The target is Rap1a immunity protein domain-containing protein, from Gammaproteobacteria.

Target sequence: MSRLLTLGACFLAGSLLAETSPPKRTWLVSGAELITLLQGKGADGFCAGEQCRNLSSARASAYIQGAADASRGQWCGQGQILPHELVDRVASHLQQLPQDRLQQNASSLVVEGLRTAFPCERRASRGGIGQSRRN

Starting minibinder sequence: MALRRYPPLDDADLELFRRALQRASDEEIAAAYREAVEEAGATERADEYARRFAAFLERVKQDDGPLARLRLAGLDPLYRRAMELLVERAGLR

Structure prediction before any mutation:
């Protein structure tokens, strides 16, 4: 006479969807949120465990690489600068910014960091289409 | 399928990378990078990339906070391979 009772506990994890509020700013990610993600802390700073830290850092790296791809002509070395080098130089730039600057658009701050780290030597501001051949 | 990513490094792997980096001389770092490049049959500009790798690792050495982890976690395959060689040569794995 054998009694085999195997009871699996079924845990229904209720996902509480956080209320989305309309953004009051015109950008979705601030510099402060980006540096928190870079640090492996998650968007809200409550990152526990290795997997959360890895996801946090990967999100930040992807964000930076996307901003780099979208900013053609604003920095130089596309195709030669490695993705981790972009992330490294942007992380250093954000680390040096005061807190009020970090409240700004993360993608603008990324491009600022890329322009600083990888300048275009002959990227001079151009005021107009000058044809100087007229007499 | 052309684009297979490396599996993510775990915290133990990243700690081994930090320890290996703290022990490695500039010459050992350069040798590990050259070996990784030769294994991969990497192209021109290896010397330029080696200099940028050394500068990058110097920033990692100077930052003992969470940004050091970020920098090491995102290494491209050649740099990751070079760090694996440094770990092996240091006898840490």
């Amino acid at each position: 006479m054998s009694r085999l009772l195997t009871l699996g506990a079924c845990f229904l994890a209720g996902s509480l969807l956080a209320e989305t509020s309309p953004p009051k700013r015109t950008w979705l990610v601030s510099g402060a949120e980006l540096i928190t993600l870079l640090q492996g802390k998650g968007a809200d700073g409550f990152c526990a465990g290795e997997q959360c830290r890895n996801l946090s850092s990967a999100r930040a790296s992807a964000y930076i690489q996307g901003a780099a791809d979208a900013s053609r002509g604003q920095w130089c070395g596309q195709g030669q600068i490695l993705p981790h080098e972009l992330v490294d130089r942007v992380a250093s730039h954000l680390q040096q910014l005061p807190q009020d600057r970090l409240q700004q658009n993360a993608s603008s701050l990324v491009v600022e960091g890329l322009r600083t780290a990888f300048p275009c030597e002959r990227r001079a501001s151009r005021g107009g289409i000058g044809q100087s051949r007229r007499n | 399928m052309a684009l297979r990513r490396y599996p993510p490094l775990d915290d133990a792997d990243l700690e081994l990378f930090r320890r290996a980096l703290q022990r490695a001389s500039d010459e050992e770092i350069a040798a590990a990078y050259r070996e990784a490049v030769e294994e991969a049959g990497a192209t021109e500009r290896a010397d330029e990339y080696a200099r940028r790798f050394a500068a990058f690792l110097e920033r990692v050495k100077q930052d003992d906070g969470p940004l050091a982890r970020l920098r090491l976690a995102g290494l491209d395959p050649l740099y990751r391979r070079a760090m694996e060689l440094l770990v092996e040569r240091a006898g840490l794995r």

Nothing here is measured in a lab: every structure and every effect is a computed prediction.

Trial 1 makes the binder edit D10S, at a loop aspartate that lies close to the like charge of target E50. The variant is predicted to be tighter than the starting design and becomes the incumbent, the design on which further edits are made. Serine only brushes target E50, so the gain probably comes from relieving repulsion between two carboxylates.

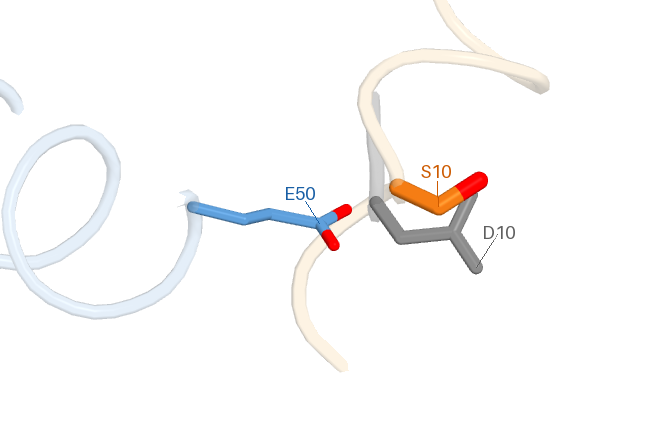
D10S beside target E50, with the old side chain gray, the new one orange and target residues blue. Only one of the repeated predictions is pictured each time, with dashes for its possible hydrogen bonds; some don't hold up in repeat predictions, and the text doesn't count them.

Trial 2 is R45N, at a loop arginine that grazes target Q80. The edit hurts predicted binding badly, and R45 stays. The variant cannot be placed on the target with confidence, and so light a contact does not explain so large a loss.

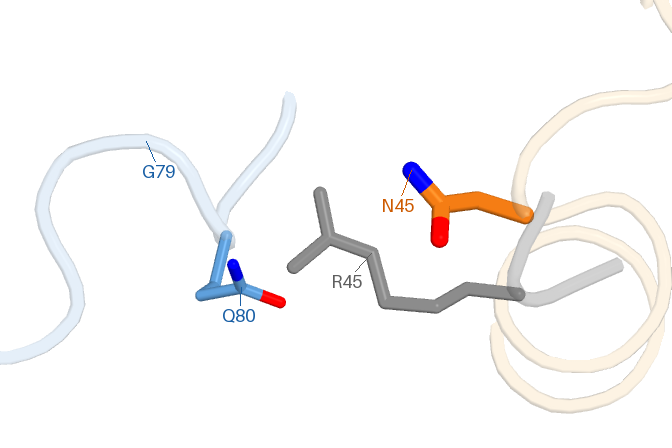
R45N with target G79 and Q80.

Trial 3 is L67K, in helix 4, where the leucine rests against target L38, Q39 and Q95. Modelled binding after the edit is greatly reduced, so L67 is kept. No reliable arrangement of the complex emerges. A plausible reason is that lysine brings a charge that needs water into a spot suited to nonpolar packing.

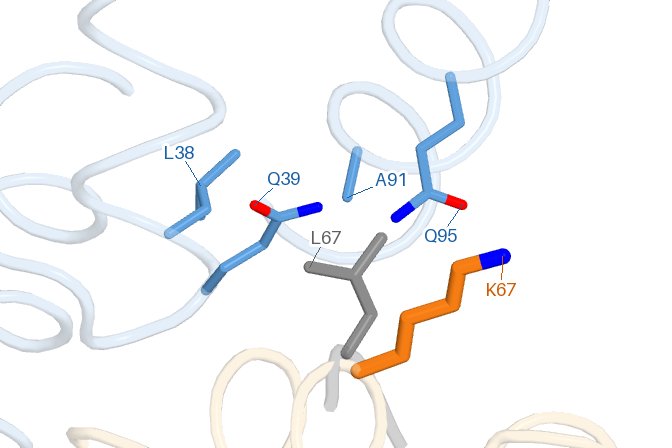
L67K with target L38, Q39, A91 and Q95.

Trial 4, R59D, reverses a charge in helix 3. The arginine lies against target D88 and forms a salt bridge with it, close to target R89. The variant is flagged as probably far looser than the incumbent in the prediction, and is dropped. Its position on the target is uncertain, but aspartate presumably turns attraction to target D88 into repulsion.

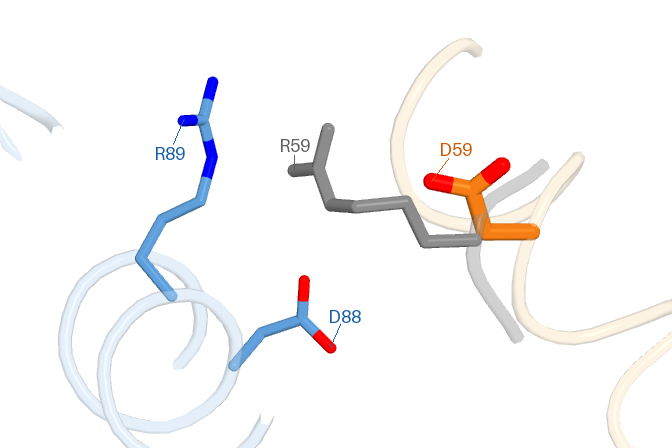
R59D with target D88 and R89.

Trial 5 is R52L+F56M+L67F. In helix 3, R52 hydrogen bonds to the backbone of target Q80 and pairs with target E85, while F56 covers target H84 and D88. L67 meets target L38, Q39 and Q95. Together the edits hurt predicted binding severely, and none is kept. There is no dependable complex to inspect. The lost salt bridge or altered packing could be responsible, but the effects cannot be separated.

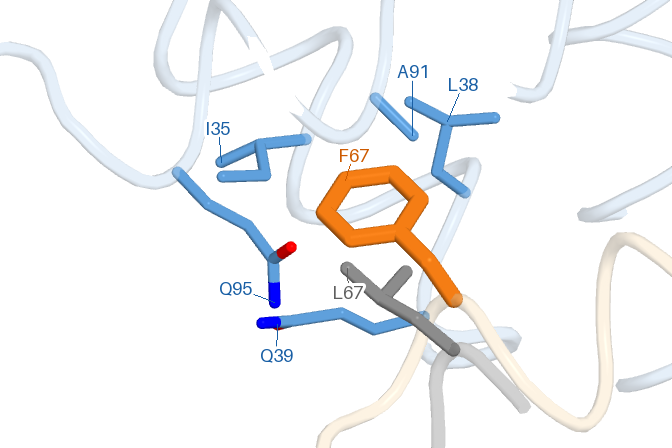
L67F laid onto the earlier design's pose, with target I35, L38, Q39, A91 and Q95.

Trial 6 is G65D, at a loop glycine just before helix 4 that has no steady contact with the target. Predicted binding is greatly improved, and D65 is carried forward. The aspartate only skims target Q39, but the binder shifts its seat. Binder R69 gains a salt bridge and a backbone hydrogen bond with target D88, and binder A68 meets target Q39. Meanwhile binder L67 leaves target L38 and Q39, and binder R59 stops packing against target D88. Replacing flexible glycine may favor this new arrangement, which would make the benefit mostly indirect.

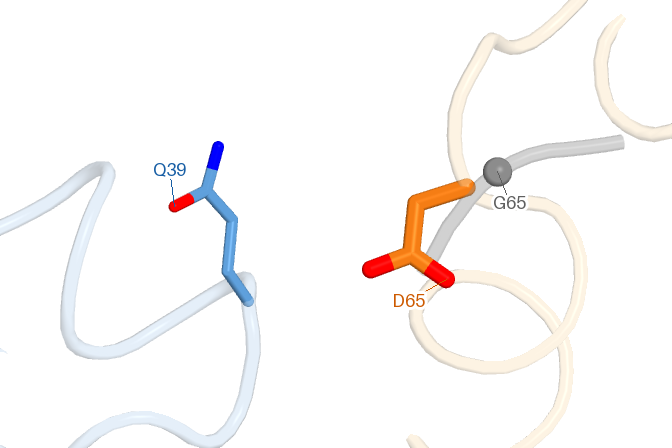
G65D with target Q39.

Trial 7 is Y79L, in helix 5, where the tyrosine leans on target H84. The variant is predicted to be about indistinguishable from the incumbent, which stands. Leucine still reaches target H84, although binder R69 loses its hydrogen bond to the backbone of target D88. Position 79 apparently can do its packing without an aromatic ring.

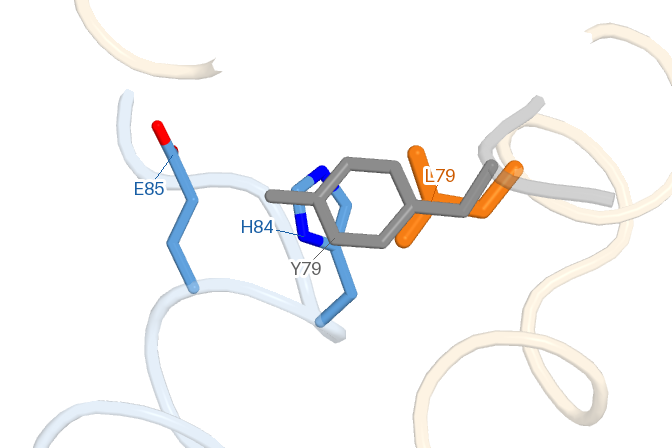
Y79L with target H84 and E85.

Trial 8 is D76S, at a loop aspartate that also touches target H84. The edit neither helps nor hurts predicted binding and is not adopted. Serine keeps the contact, suggesting that the negative charge contributes little here.

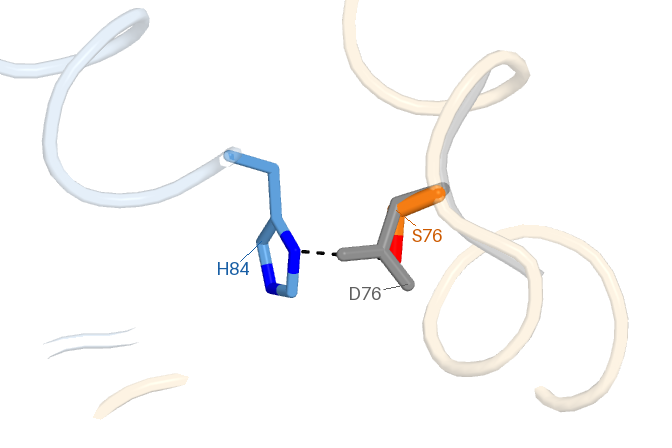
D76S with target H84.

Trial 9 is A42R, at a loop alanine with no consistent target contact. Computed binding after the edit is improved, and R42 joins the incumbent. The arginine has no steady partner in this model either, so the contacts leave the gain unexplained.

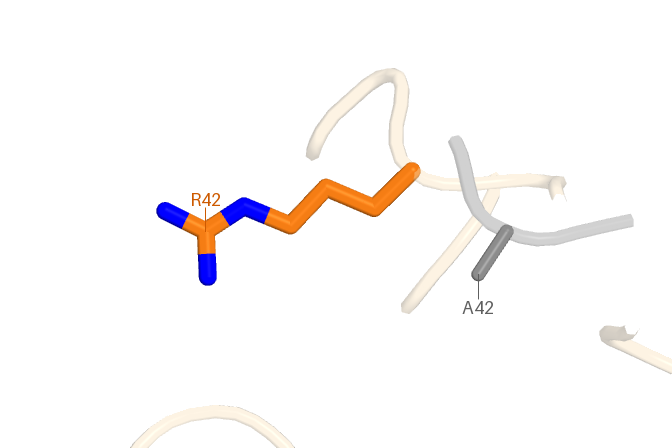
A42R, with no target residue close enough to be drawn.

Trial 10 is L72N+L75Y+L78V. L72 in helix 4 sits against target L38, S57 and V87, the loop residue L75 lies on target S57 and A58, and L78 in helix 5 has no regular partner. The combination is expected to bind more tightly than the incumbent, and all three edits are carried forward.

N72 stays against target L38 while hydrogen bonding to its backbone and to target S57. Y75 spreads across target S57, A58 and S61 and bonds to the backbone of target N54, and V78 meets target L82. Elsewhere, binder P8 reaches target N54 and binder Y33 engages target H84, while binder R52 and A68 let go of target Q80 and Q39, respectively. Adding hydrogen bonds while retaining packing may explain the gain, but no single edit can take the credit.

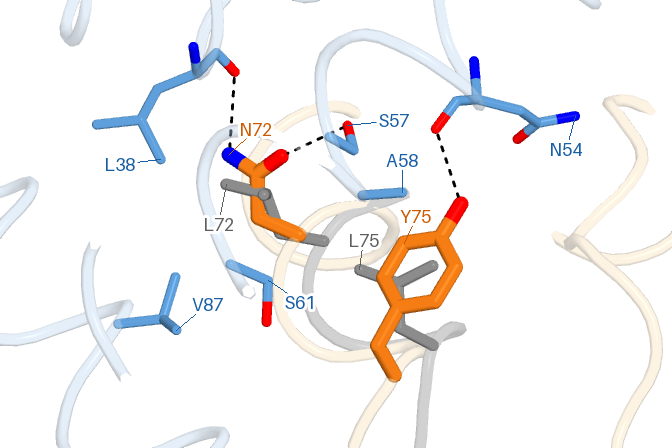
L72N+L75Y with target L38, N54, S57, A58, S61 and V87.

Trial 11 is S10Y, at the loop serine that now lightly touches target E50 and N54. The edit makes little difference to predicted binding, so S10 stays. Tyrosine lies against target E50 and binder R42 bonds to the backbone of target Q80, but binder F56 loses target H84. That two such different neutral residues fare alike fits the idea that removing the negative charge is what matters.

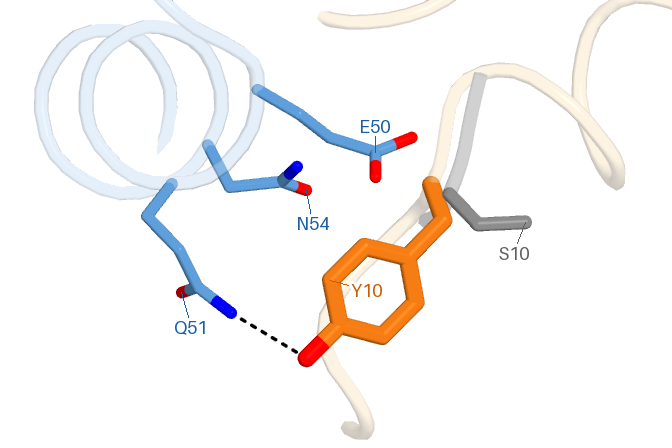
S10Y with target E50, Q51 and N54.

Trial 12 is R52M+F53Y+R59A, all in helix 3. R52 and R59 form salt bridges with target E85 and D88, respectively, and F53 rests on target H84. Modelled binding is sharply reduced, and the set is discarded. M52 touches target I81, Y53 remains on target H84, and A59 has no steady contact. Binder P8, D11 and R42 also lose contacts. Removing two salt bridges is a likely cause, although the added hydroxyl at 53 may contribute.

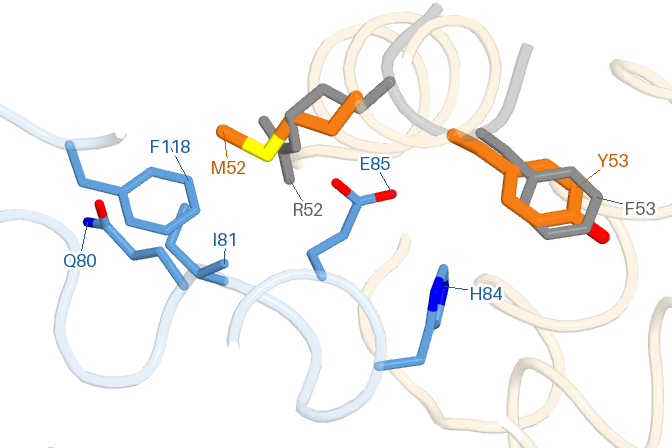
R52M+F53Y with target Q80, I81, H84, E85 and F118.

Trial 13 is F53E, replacing that same ring against target H84. The variant is predicted to be far looser than the incumbent, so F53 remains. Glutamate hydrogen bonds to target H84 but sits near the negative charge of target E85, and binder D63 and R71 lose their bonds to target Q95 and S57. Repulsion and lost aromatic packing probably outweigh the new bond.

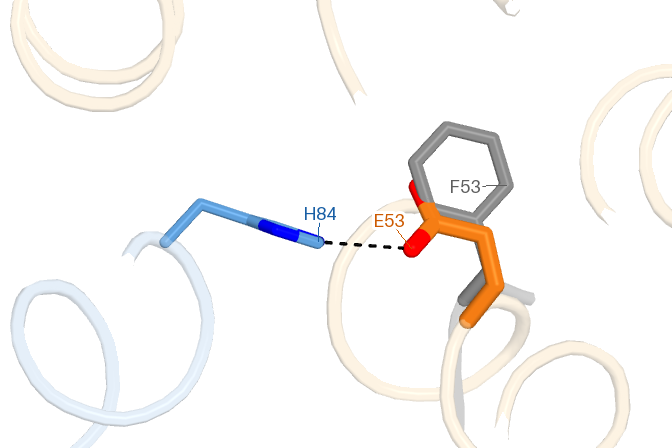
F53E with target H84.

Trial 14 is R69L+A73Y+Y75R. In helix 4, R69 pairs with target D88 and hydrogen bonds to target S92 and Q95, while A73 touches target H84. Y75 spans target N54, S57, A58 and S61. The edits do heavy damage to predicted binding and are rejected. No trustworthy placement results, so the cause is open: the lost arginine contacts, crowding at 73 and the missing ring at 75 are all candidates.

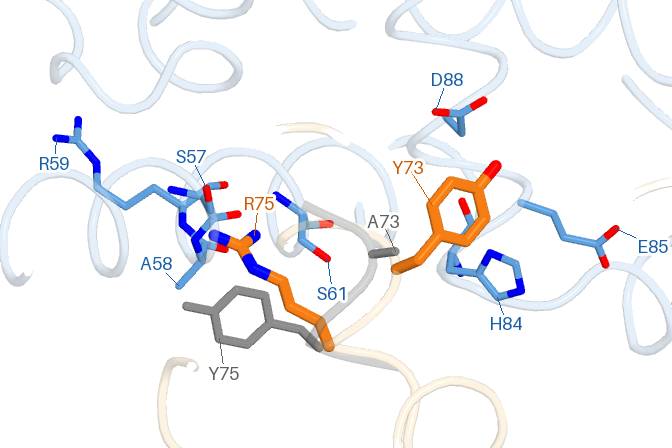
A73Y+Y75R laid onto the earlier design's pose, with target residues including S57, A58, S61 and H84.

Trial 15 is Y75H, at the tyrosine that covers target S57, A58 and S61 and bonds to the backbone of target N54. Predicted binding is essentially unchanged, and Y75 is retained. Histidine covers the same three residues and bonds instead to target S57 and the backbone of target A58. Either polar ring seems to suit this surface of small side chains.

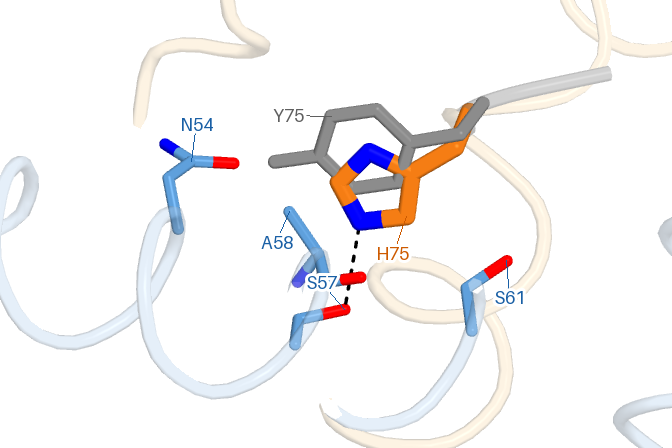
Y75H with target N54, S57, A58 and S61.

Trial 16 is P8A+F56I+D76E. The loop residue P8 touches target N54, F56 lies on target H84 and D88, and D76 contacts target P83 and H84, bonding to the latter's backbone. The variant is computed to be roughly level with the incumbent and does not replace it. A8 loses contact, I56 meets target E85 and D88, and E76 keeps its packing and bonds to target Q65. These positions may be tolerant, or gains and losses may cancel.

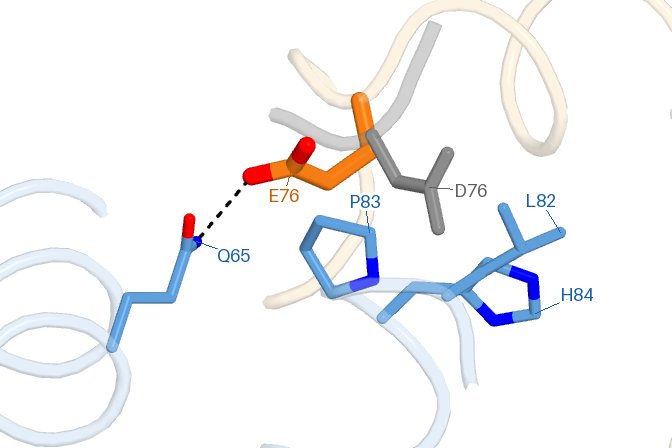
D76E with target Q65, L82, P83 and H84.

Trial 17, N72Q, adds one methylene to the amide that bonds to target S57 and the backbone of target L38. This hurts predicted binding greatly, and N72 stays. Glutamine keeps both bonds and even reaches target V87 and the backbone of target S57. Binder P8 and R71 lose contacts with target N54 and S57, but trial 16 loses those without penalty. The contacts therefore do not explain the drop, though the longer chain may fit only with strain.

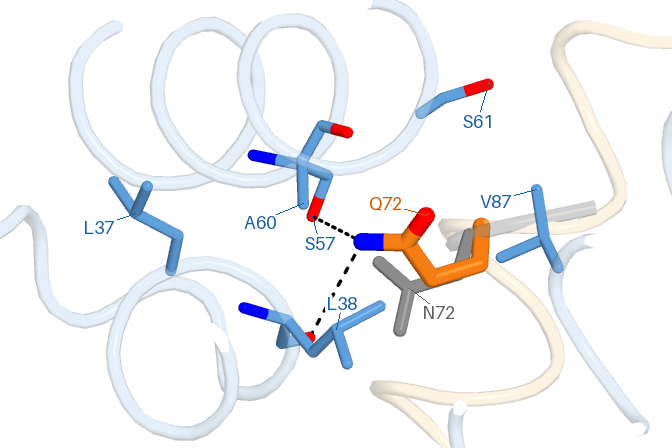
N72Q with target L37, L38, S57, A60, S61 and V87.

Trial 18 is N72Y, at the same asparagine between target L38 and S57. Binding after this edit is predicted to be much weaker, and the incumbent holds. Tyrosine lies against target L38, V87, D88 and A91 but makes neither of the asparagine's hydrogen bonds. Since glutamine keeps those bonds and also fares poorly, excess size is the more plausible common cause.

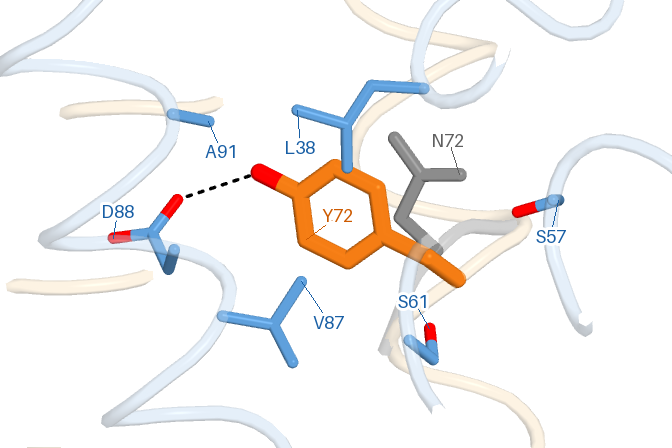
N72Y with target L38, S57, S61, V87, D88 and A91.

Trial 19 is R42L. In the incumbent, this loop arginine now bonds to the backbone of target G79 and rests on target L82. The two designs are predicted to bind about equally, so R42 is kept. Leucine just grazes target L82, while binder R52 and R69 regain bonds to the backbones of target Q80 and D88. The positive charge seems dispensable, and why arginine outranks alanine remains unclear.

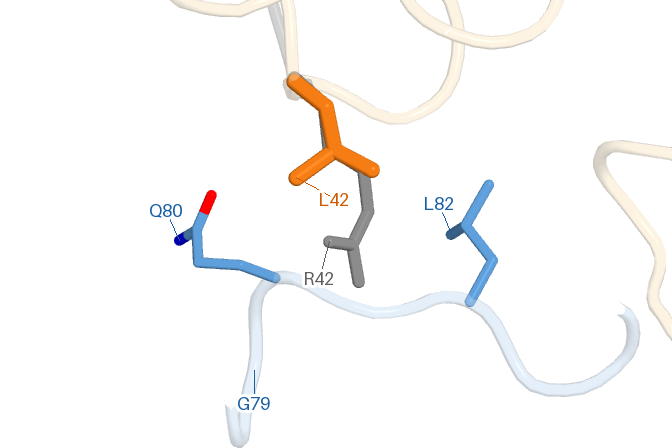
R42L with target G79, Q80 and L82.

The best design overall is the incumbent from trial 10, carrying D10S+A42R+G65D+L72N+L75Y+L78V. It is predicted to bind far better than the start, with a confidently modelled interface.

Final sequence: MALRRYPPLSDADLELFRRALQRASDEEIAAAYREAVEEAGRTERADEYARRFAAFLERVKQDDDPLARLRNAGYDPVYRRAMELLVERAGLR

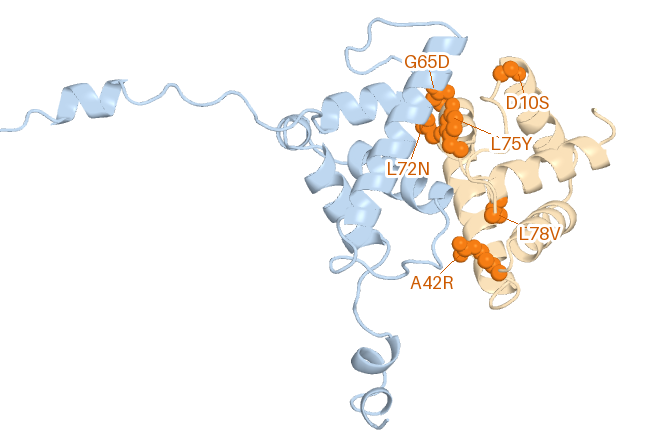
The whole final complex, with the target pale blue, the binder pale orange and side chains that differ from the start as orange spheres.

The predictions favor a binder that meets target E85 and D88 with positive charge, supplied by binder R52, R59 and R69, and surrounds target H84 with packing side chains at binder positions 33, 53, 56, 73 and 79. Phenylalanine is the best residue tried at 53, whereas leucine serves as well as tyrosine at 79. Against target L38 and the helix bearing target S57, A58 and S61, they favor a compact asparagine at binder position 72 and a polar ring, tyrosine or histidine, at 75, with valine at 78 touching target L82. In the binder's loops, they prefer a neutral residue at 10, arginine or leucine at 42, arginine at 45 and aspartate over glycine at 65.

The changes to avoid, by these predictions, are acidic residues at binder positions 10, 53 and 59, which face the target's own acids, along with glutamine or tyrosine at 72 and, at least in the starting pose, lysine at 67. Every variant that removes binder R52, R59 or R69 is predicted to bind far worse, although only position 59 is tested alone.